# A nanobody against 2-keto-4-pentenoate hydratase

The target is 2-keto-4-pentenoate hydratase from Oxalobacteraceae, and the binder is a nanobody. The structures are modelled, and "better" or "worse" reflects a computed judgement of the interface, not a measured affinity. Numbering runs sequentially along each chain.

Target sequence: MTASTSPQQELAALLSKAYGDRIALECIPAELEPGSSEQAYQVQSAMLAYRQARIGGWKVGARSADGPVQGAPLPAERIYSATSVIERGDYPVLGIELEIMFCFDRDIEPGDAPLTPAQVLRNVGAMAASIEIVSSRIGGWPEVPKLLQLADLQNHGALIGGEFIGYDAGFPFTNPVAHLTLGGRDIFNGNGSNPAGDPRRLLTWLVQHCSAQGIAIPRGTVITTGSYTGMHFPDEPGLVIGQIAGLPPIHFELA

Starting nanobody sequence: EVKLVESGGGLVQPGGSLRLSCAASGSITFILDMGWYRQTPGKQRDLVADIGNGGGIDYGDSVKGRFTISRDNTKNTVYLQMNSLKPEDTAVYYCYGLYSPLSQYWGQGTQVTVSS

This is the structural model for those sequences.
Amino acid sequence: MTASTSPQQELAALLSKAYGDRIALECIPAELEPGSSEQAYQVQSAMLAYRQARIGGWKVGARSADGPVQGAPLPAERIYSATSVIERGDYPVLGIELEIMFCFDRDIEPGDAPLTPAQVLRNVGAMAASIEIVSSRIGGWPEVPKLLQLADLQNHGALIGGEFIGYDAGFPFTNPVAHLTLGGRDIFNGNGSNPAGDPRRLLTWLVQHCSAQGIAIPRGTVITTGSYTGMHFPDEPGLVIGQIAGLPPIHFELA
Amino acid sequence: EVKLVESGGGLVQPGGSLRLSCAASGSITFILDMGWYRQTPGKQRDLVADIGNGGGIDYGDSVKGRFTISRDNTKNTVYLQMNSLKPEDTAVYYCYGLYSPLSQYWGQGTQVTVSS
Repeated sequence: MTASTSPQQELAALLSKAYGDRIALECIPAELEPGSSEQAYQVQSAMLAYRQARIGGWKVGARSADGPVQGAPLPAERIYSATSVIERGDYPVLGIELEIMFCFDRDIEPGDAPLTPAQVLRNVGAMAASIEIVSSRIGGWPEVPKLLQLADLQNHGALIGGEFIGYDAGFPFTNPVAHLTLGGRDIFNGNGSNPAGDPRRLLTWLVQHCSAQGIAIPRGTVITTGSYTGMHFPDEPGLVIGQIAGLPPIHFELA
Repeated sequence: EVKLVESGGGLVQPGGSLRLSCAASGSITFILDMGWYRQTPGKQRDLVADIGNGGGIDYGDSVKGRFTISRDNTKNTVYLQMNSLKPEDTAVYYCYGLYSPLSQYWGQGTQVTVSS
């Protein structure tokens, strides 16, 4: 690392090493904290570049139905199929969230004219249940500045993808019935609620975000769109099973 | 296990037509994207055409206007109608299927030869 690198490049290098080493950094020098969302997104891009990682997916979310949207790229190496084993010791913090993921069946290239929400949805070819493993490369989480969390791939640890079905525009995206268990014990059982409201609105934001950054979204890239069940922190190993009614169930072993 | 089986290749004169088909079989219930790539010796596979589950289509530049792809989602079968064939269309044509993230399937290939 040269002495002339930008703060965003320096932060990306620190977070990239912590990501690979599976650790949380004790502190981040204040001069490296992003001052804007734009700077945080630059850190995300630099992190993937330092790791020479292919983008396999995206996470997107919002804190309210009409609020601002945020996202982060997901390295392909941390996207797993159902039936995988996830080691709790690999993550400084480990939360789980049950979500819906989508993928496009056409490549979305940067620089195209802005797409309407309906046009974006016409490119959606598939949907599935997914489970996000939430983690952090920064010690003291959740008491970490929001722009640092955004730079830290918005706390991405891993994504477990379920079996796809064809996109169903009639699916009850706002409040599907959801069930999440660990070792047979209910963690969540009831009507799910996504803070973004209908999470499909997040797909339009992602297309615009990637276009502005010059990033293509190849078909088959998975896009996970926020929890229906809140975030849960397992304190024991066991089989995790998630089901959103109308989608195939998803499971993995938490060791 | 998913298998893709191509049919319809062969020898045809310049200006002629062929119709390729490819059926997917096995334990699959859904395929996101299906299509055709072609390869000449010593080169990488090039996109000919593909079609998504939702009906979106892409064509390679050299075949646009001459080839038509279609798909029957209920049979997991994709078709390629090739018209106005030229000698440069000679290649092995591979059926391609994308099921889920990181899951790609290829057929064994069928030879198309355009020669007088």

## CDR1 and CDR2 over Arg106 and Phe164

The first design carries the edit I57D. Ile57 sits in the binder's CDR2, where it makes only slight contact with the target's Arg106. The edit replaces a greasy side chain with a negatively charged one. The I57D variant's engagement with the target likely fades. An acid near an arginine might be expected to help, but the model does not place Asp57 reliably, so the contacts offer no explanation. Ile57 stays in the working design.

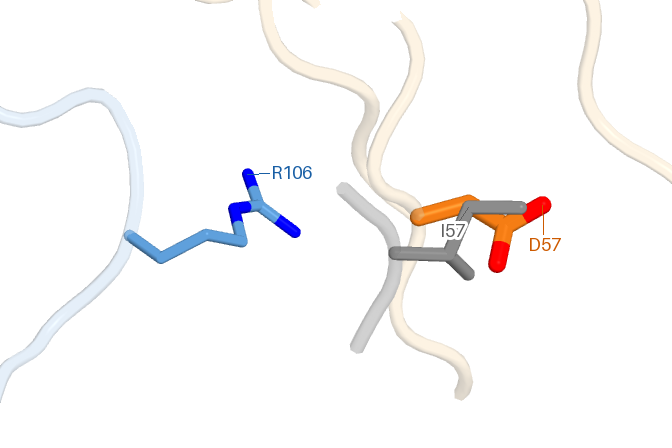
Close-up of I57D beside the target's Arg106, with the old side chain in gray, the new one in orange and the target in blue. In every panel, a dashed line is a polar contact in that particular model; only those that persist from model to model count as bonds in the text.

The next design combines F30N in CDR1 with I57M in CDR2. Phe30 lies against the target's Ala126, Phe164, Ile165 and Gly166, while Ile57 again only grazes Arg106. The predicted affinity of the F30N, I57M variant, set against the working design, comes out behind. Neither new side chain has a dependable position in the model. Replacing an aromatic ring with a small polar group probably costs nonpolar contact around Phe164, though the pair of edits cannot be separated. Neither is kept.

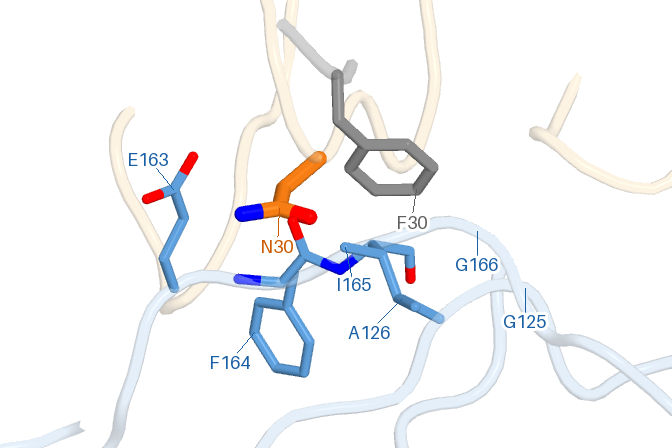
Close-up of F30N, laid onto the earlier design's pose, with the target's Gly125, Ala126, Glu163, Phe164, Ile165 and Gly166.

The third design makes one edit, D33I. Asp33, in CDR1, forms salt bridges with the target's Arg106 and Arg219 and also rests against Arg219. Isoleucine gives up that charge. It would seem from the prediction that D33I leaves affinity for the target higher. Ile33 now packs against Asp105 and Arg219, while the neighboring Leu32 loses its contact with Cys103. A likely reason is that Asp50 and Asp58, both still facing the arginines, supply enough negative charge for position 33 to serve better as a nonpolar contact. D33I enters the working design.

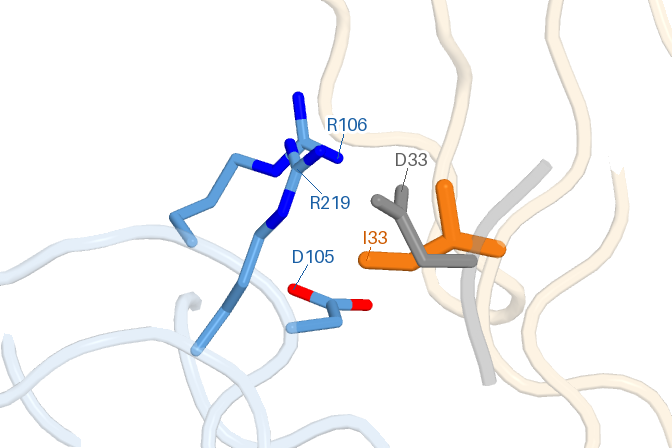
Close-up of D33I with the target's Asp105, Arg106 and Arg219.

Two edits come together in the following design, F30T and N53Y. Phe30 still covers Ala126, Phe164, Ile165 and Gly166 on the target. Asn53, in CDR2, lightly touches Asp105, Gly125 and Gly166. In the predicted ranking, this substitution pair underperforms the working design by a wide margin. The modelled positions of Thr30 and Tyr53 are both uncertain. Loss of the phenylalanine ring may contribute, as may the added bulk of tyrosine, but nothing here tells the two apart. The working design keeps Phe30 and Asn53.

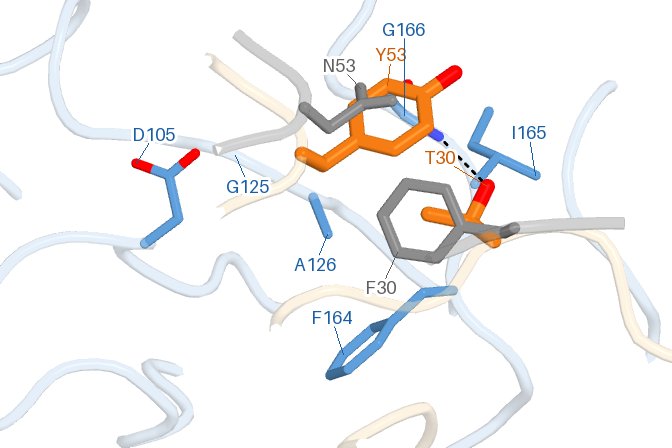
Close-up of F30T and N53Y with the target's Asp105, Gly125, Ala126, Phe164, Ile165 and Gly166.

## Leu102 in CDR3

The edit is now L102I, a swap between two nonpolar side chains of the same size. Leu102 makes a marginal contact with the target's Arg54. The predicted verdict on this variant is destabilizing for binding. Ile102 shifts to equally light contacts with Ile79, Tyr80 and Ser81, and Ile33 in CDR1 loses its packing on Asp105. The changed branching perhaps suits this spot less well, but contacts this weak make a thin explanation. Leu102 remains.

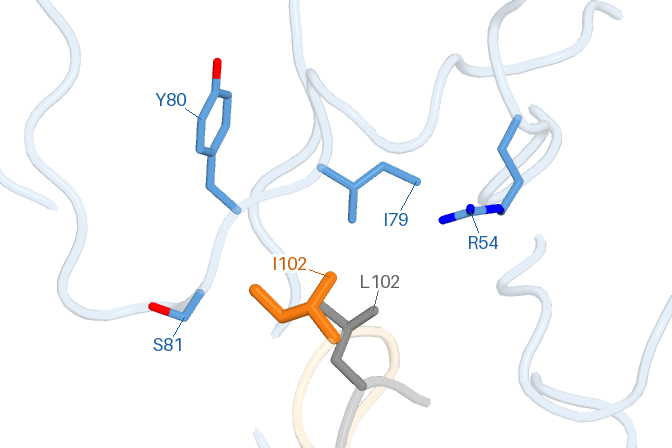
Close-up of L102I with the target's Arg54, Ile79, Tyr80 and Ser81.

## Positions 33, 50 and 58 facing the arginines

The next design returns to CDR1 with I33L. Ile33 packs on the target's Asp105 and Arg219, and leucine keeps the size and the nonpolar character while moving the branch point. With I33L, the binder likely ranks below the working design. Leu33 packs on the same two residues, so the listed contacts do not account for the drop. Ile33 is retained.

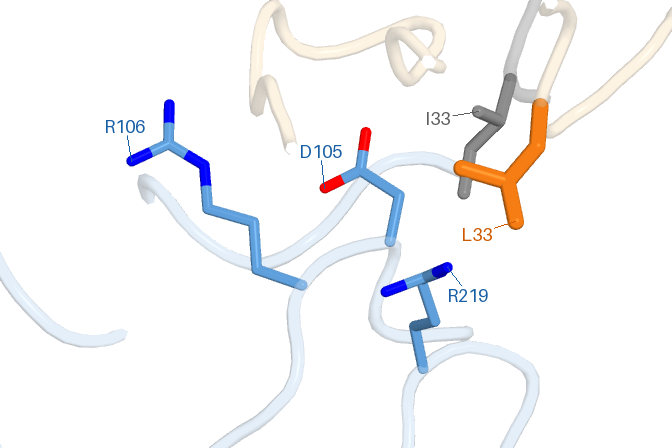
Close-up of I33L with the target's Asp105, Arg106 and Arg219.

I33M tests a longer, unbranched side chain at the same place, again in exchange for the isoleucine that lies on Asp105 and Arg219. The I33M variant's engagement with the target likely fades too. Met33 touches both of those residues, and Leu32 even regains its packing on Cys103. The contacts therefore give no reason for the loss; methionine's greater flexibility is one possibility. The working design is unchanged.

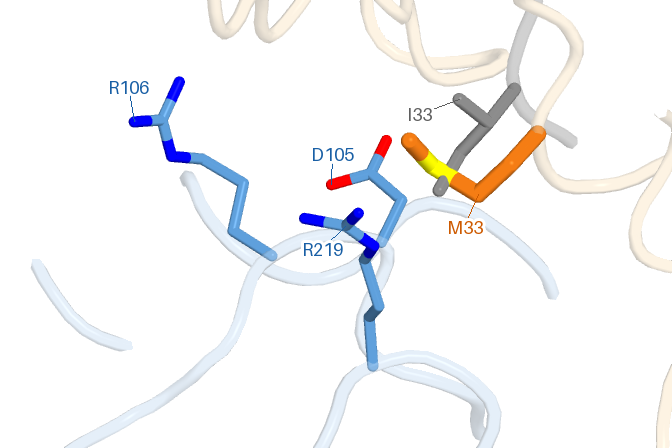
Close-up of I33M with the target's Asp105, Arg106 and Arg219.

The following design pairs I33P with D58S. Ile33 supplies the packing just described, and Asp58, in CDR2, holds a salt bridge with the target's Arg106. The predicted affinity of this double variant, set against the working design, comes out far behind. The model is unsure where either replacement sits. Serine carries no charge to pair with Arg106, which plausibly hurts, but the share owed to proline remains unknown. Both edits are dropped.

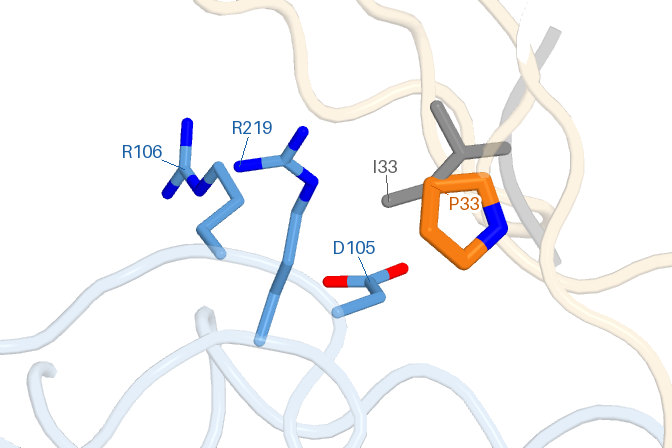
Close-up of I33P with the target's Asp105, Arg106 and Arg219.

D50R reverses a charge in CDR2. Asp50 forms salt bridges with both Arg106 and Arg219 of the target, and the edit puts a positive side chain in its place. It would seem from the prediction that D50R leaves affinity for the target much lower. Arg50 has no reliable modelled position, but a third positive charge beside two arginines would be expected to repel them. Asp50 stays.

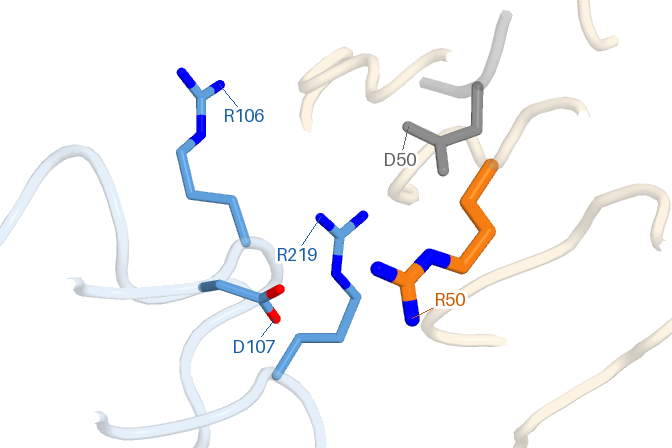
Close-up of D50R with the target's Arg106, Asp107 and Arg219.

## CDR2 beside Asp105

The next edit is G52R, also in CDR2. Gly52 has no side chain to offer and only brushes the target's Asp105 and Arg106. In the predicted ranking, G52R outperforms the working design. Arg52 forms a salt bridge with Asp105, hydrogen-bonds to that residue's backbone, and packs on Asp105 and Arg106. Leu98 in CDR3 gains packing on Arg219, while Gly54 loses its backbone hydrogen bond to Asp105. Arg52 also lies near the like charges of Arg106 and Arg219, a drawback that its pairing with Asp105 probably outweighs. G52R joins D33I in the working design.

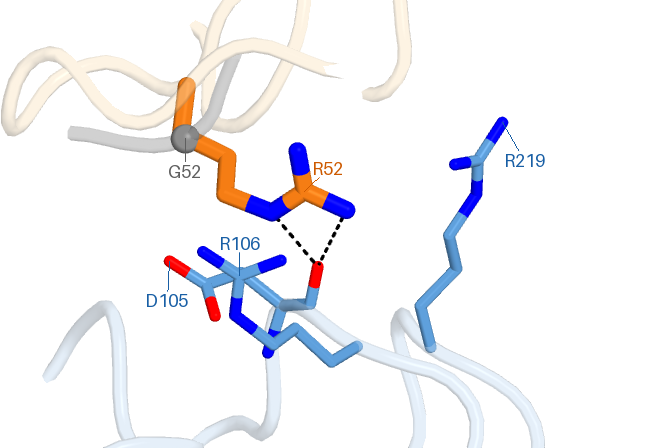
Close-up of G52R with the target's Asp105, Arg106 and Arg219.

On this new background, I33Y replaces the CDR1 isoleucine with a larger aromatic residue that can hydrogen-bond. Ile33 is still packed on Asp105 and Arg219. The predicted verdict on I33Y is destabilizing for binding. Tyr33 gains a hydrogen bond to Arg219 and packs on it, but no longer packs on Asp105. Arg52 loses its hydrogen bond to the backbone of Asp105, and Leu98 loses its packing on Arg219. The bulkier ring may disturb these neighbors, at a cost the new hydrogen bond does not repay. Ile33 holds its place.

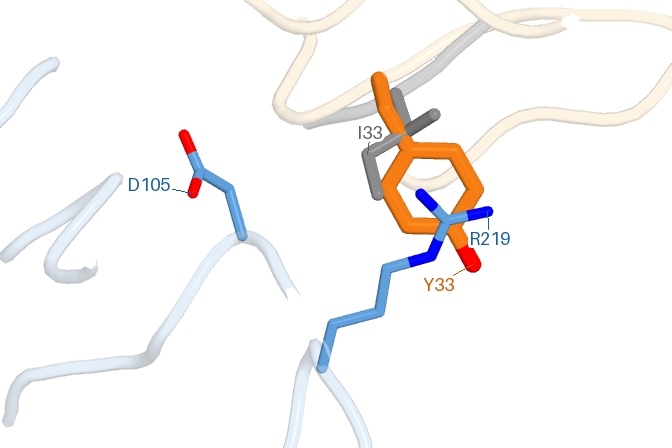
Close-up of I33Y with the target's Asp105 and Arg219.

## Leu102 and Asp58 on the new background

L102I is tried again, now with Arg52 present. In this working design, Leu102 packs on the target's Ile79. With L102I, the binder likely ranks below the working design. Ile102 packs on Tyr80 instead, and Asp58, over in CDR2, loses its salt bridge with Arg106. That lost charge pairing could explain the result, though how a CDR3 edit would cause it is unclear. Leu102 is kept.

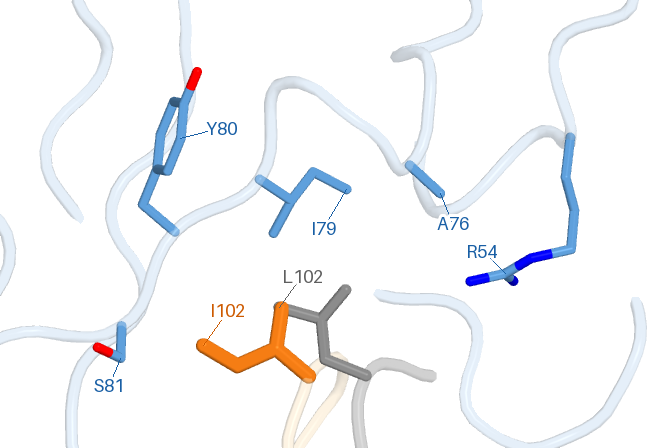
Close-up of L102I with the target's Arg54, Ala76, Ile79, Tyr80 and Ser81.

D58N then changes the CDR2 aspartate on its own. Asp58 forms a salt bridge with Arg106, and asparagine has nearly the same size but no charge. The D58N variant's engagement with the target likely fades. Asn58 keeps no lasting contact with the target. Arg52 does move out of range of Arg219's like charge, but that relief evidently does not compensate in the prediction. The missing negative charge is the probable reason, and Asp58 stays.

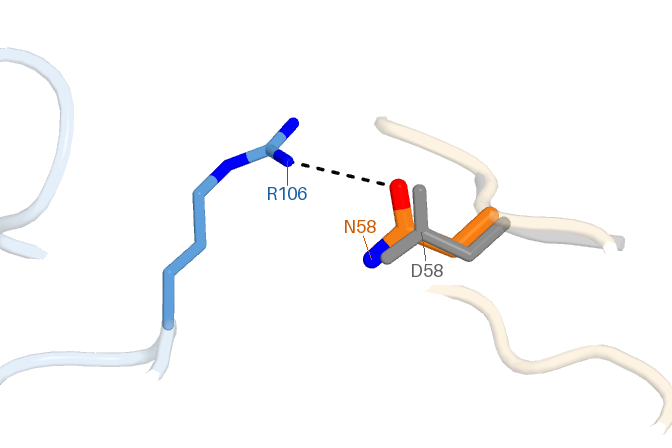
Close-up of D58N with the target's Arg106.

## CDR3 along Phe164 and Val222

The edit S100P falls in CDR3. Ser100 makes faint contact with the target's Phe164 and Gly220, and proline exchanges its small polar side chain for a nonpolar ring. The predicted affinity of the S100P variant, set against the working design, comes out ahead. Pro100 packs on Cys103 and Phe164. Next to it, Leu102 gains a backbone-to-backbone hydrogen bond with Gly220 and packing on Thr221. Proline's nonpolar surface likely suits Phe164 better than serine does. S100P is carried forward.

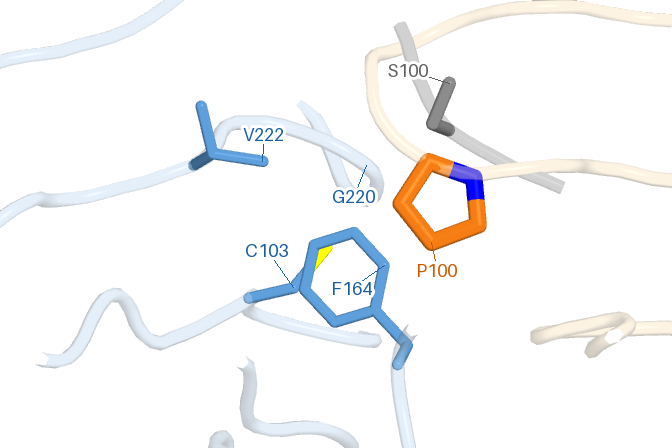
Close-up of S100P with the target's Cys103, Phe164, Gly220 and Val222.

The next design pairs T29G in CDR1 with P101V in CDR3. Thr29 packs on the target's Glu163, and Pro101 packs on Val222. It would seem from the prediction that the pair leaves affinity for the target higher. Gly29 keeps no steady contact. Val101 packs on Gly56, Ile79 and Val222 and forms a backbone-to-backbone hydrogen bond with Gly220, while Leu102 gives up its packing on Gly56 and Thr221. Valine's added nonpolar contact is the likelier source of the gain, but the edits were never separated. Both are carried forward.

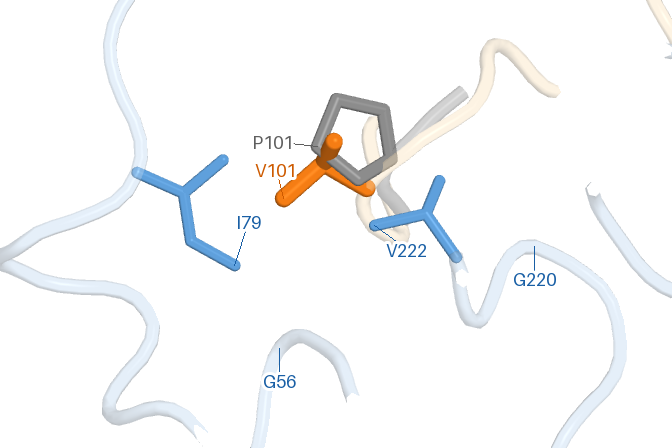
Close-up of P101V with the target's Gly56, Ile79, Gly220 and Val222.

## The final interface

This last design is the best of the run, and it is predicted to rank far above the starting nanobody. It carries T29G, D33I, G52R, S100P and P101V.

Final nanobody sequence: EVKLVESGGGLVQPGGSLRLSCAASGSIGFILIMGWYRQTPGKQRDLVADIRNGGGIDYGDSVKGRFTISRDNTKNTVYLQMNSLKPEDTAVYYCYGLYPVLSQYWGQGTQVTVSS

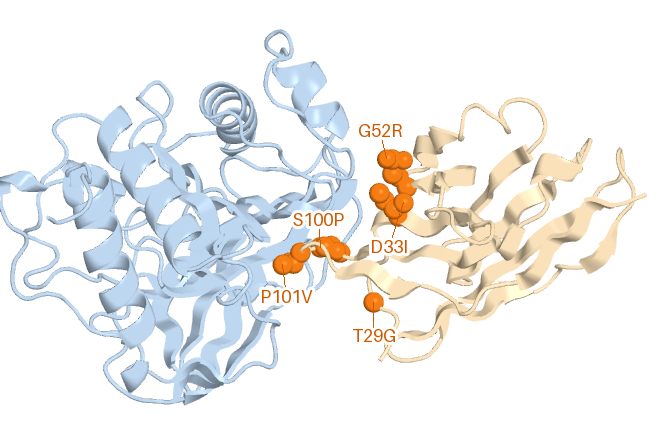
The whole final complex, with the target in pale blue, the binder in pale orange and the side chains that differ from the start shown as orange spheres.

## What this target wants from a binder

The predictions favor negative charge opposite Arg106 and Arg219. Asp50 and Asp58 provide it: reversing the charge at 50 is heavily penalized, and merely neutralizing it at 58 also costs. Yet not every nearby position needs an acid. Position 33 does best with isoleucine, ahead of aspartate, leucine, methionine and tyrosine, even where the contacts look much the same. At position 57, aspartate is no improvement on isoleucine.

Asp105 calls for the opposite charge, and Arg52 supplies it. Arginine therefore helps at 52 and harms at 50, a short distance apart in sequence.

Around Phe164, nonpolar side chains are favored. Pro100 has direct support. Phe30 is probably important, since both designs that replace it with a small polar residue fall behind, but each also carries a second edit. Near Ile79 and Val222, Val101 looks suitable, with the same reservation because T29G came with it. Leucine is preferred to isoleucine at 102 on both backgrounds tried.

The predictions thus advise keeping the acids at 50 and 58, placing a positive charge only where it can reach Asp105, and avoiding small polar replacements on the Phe164 side.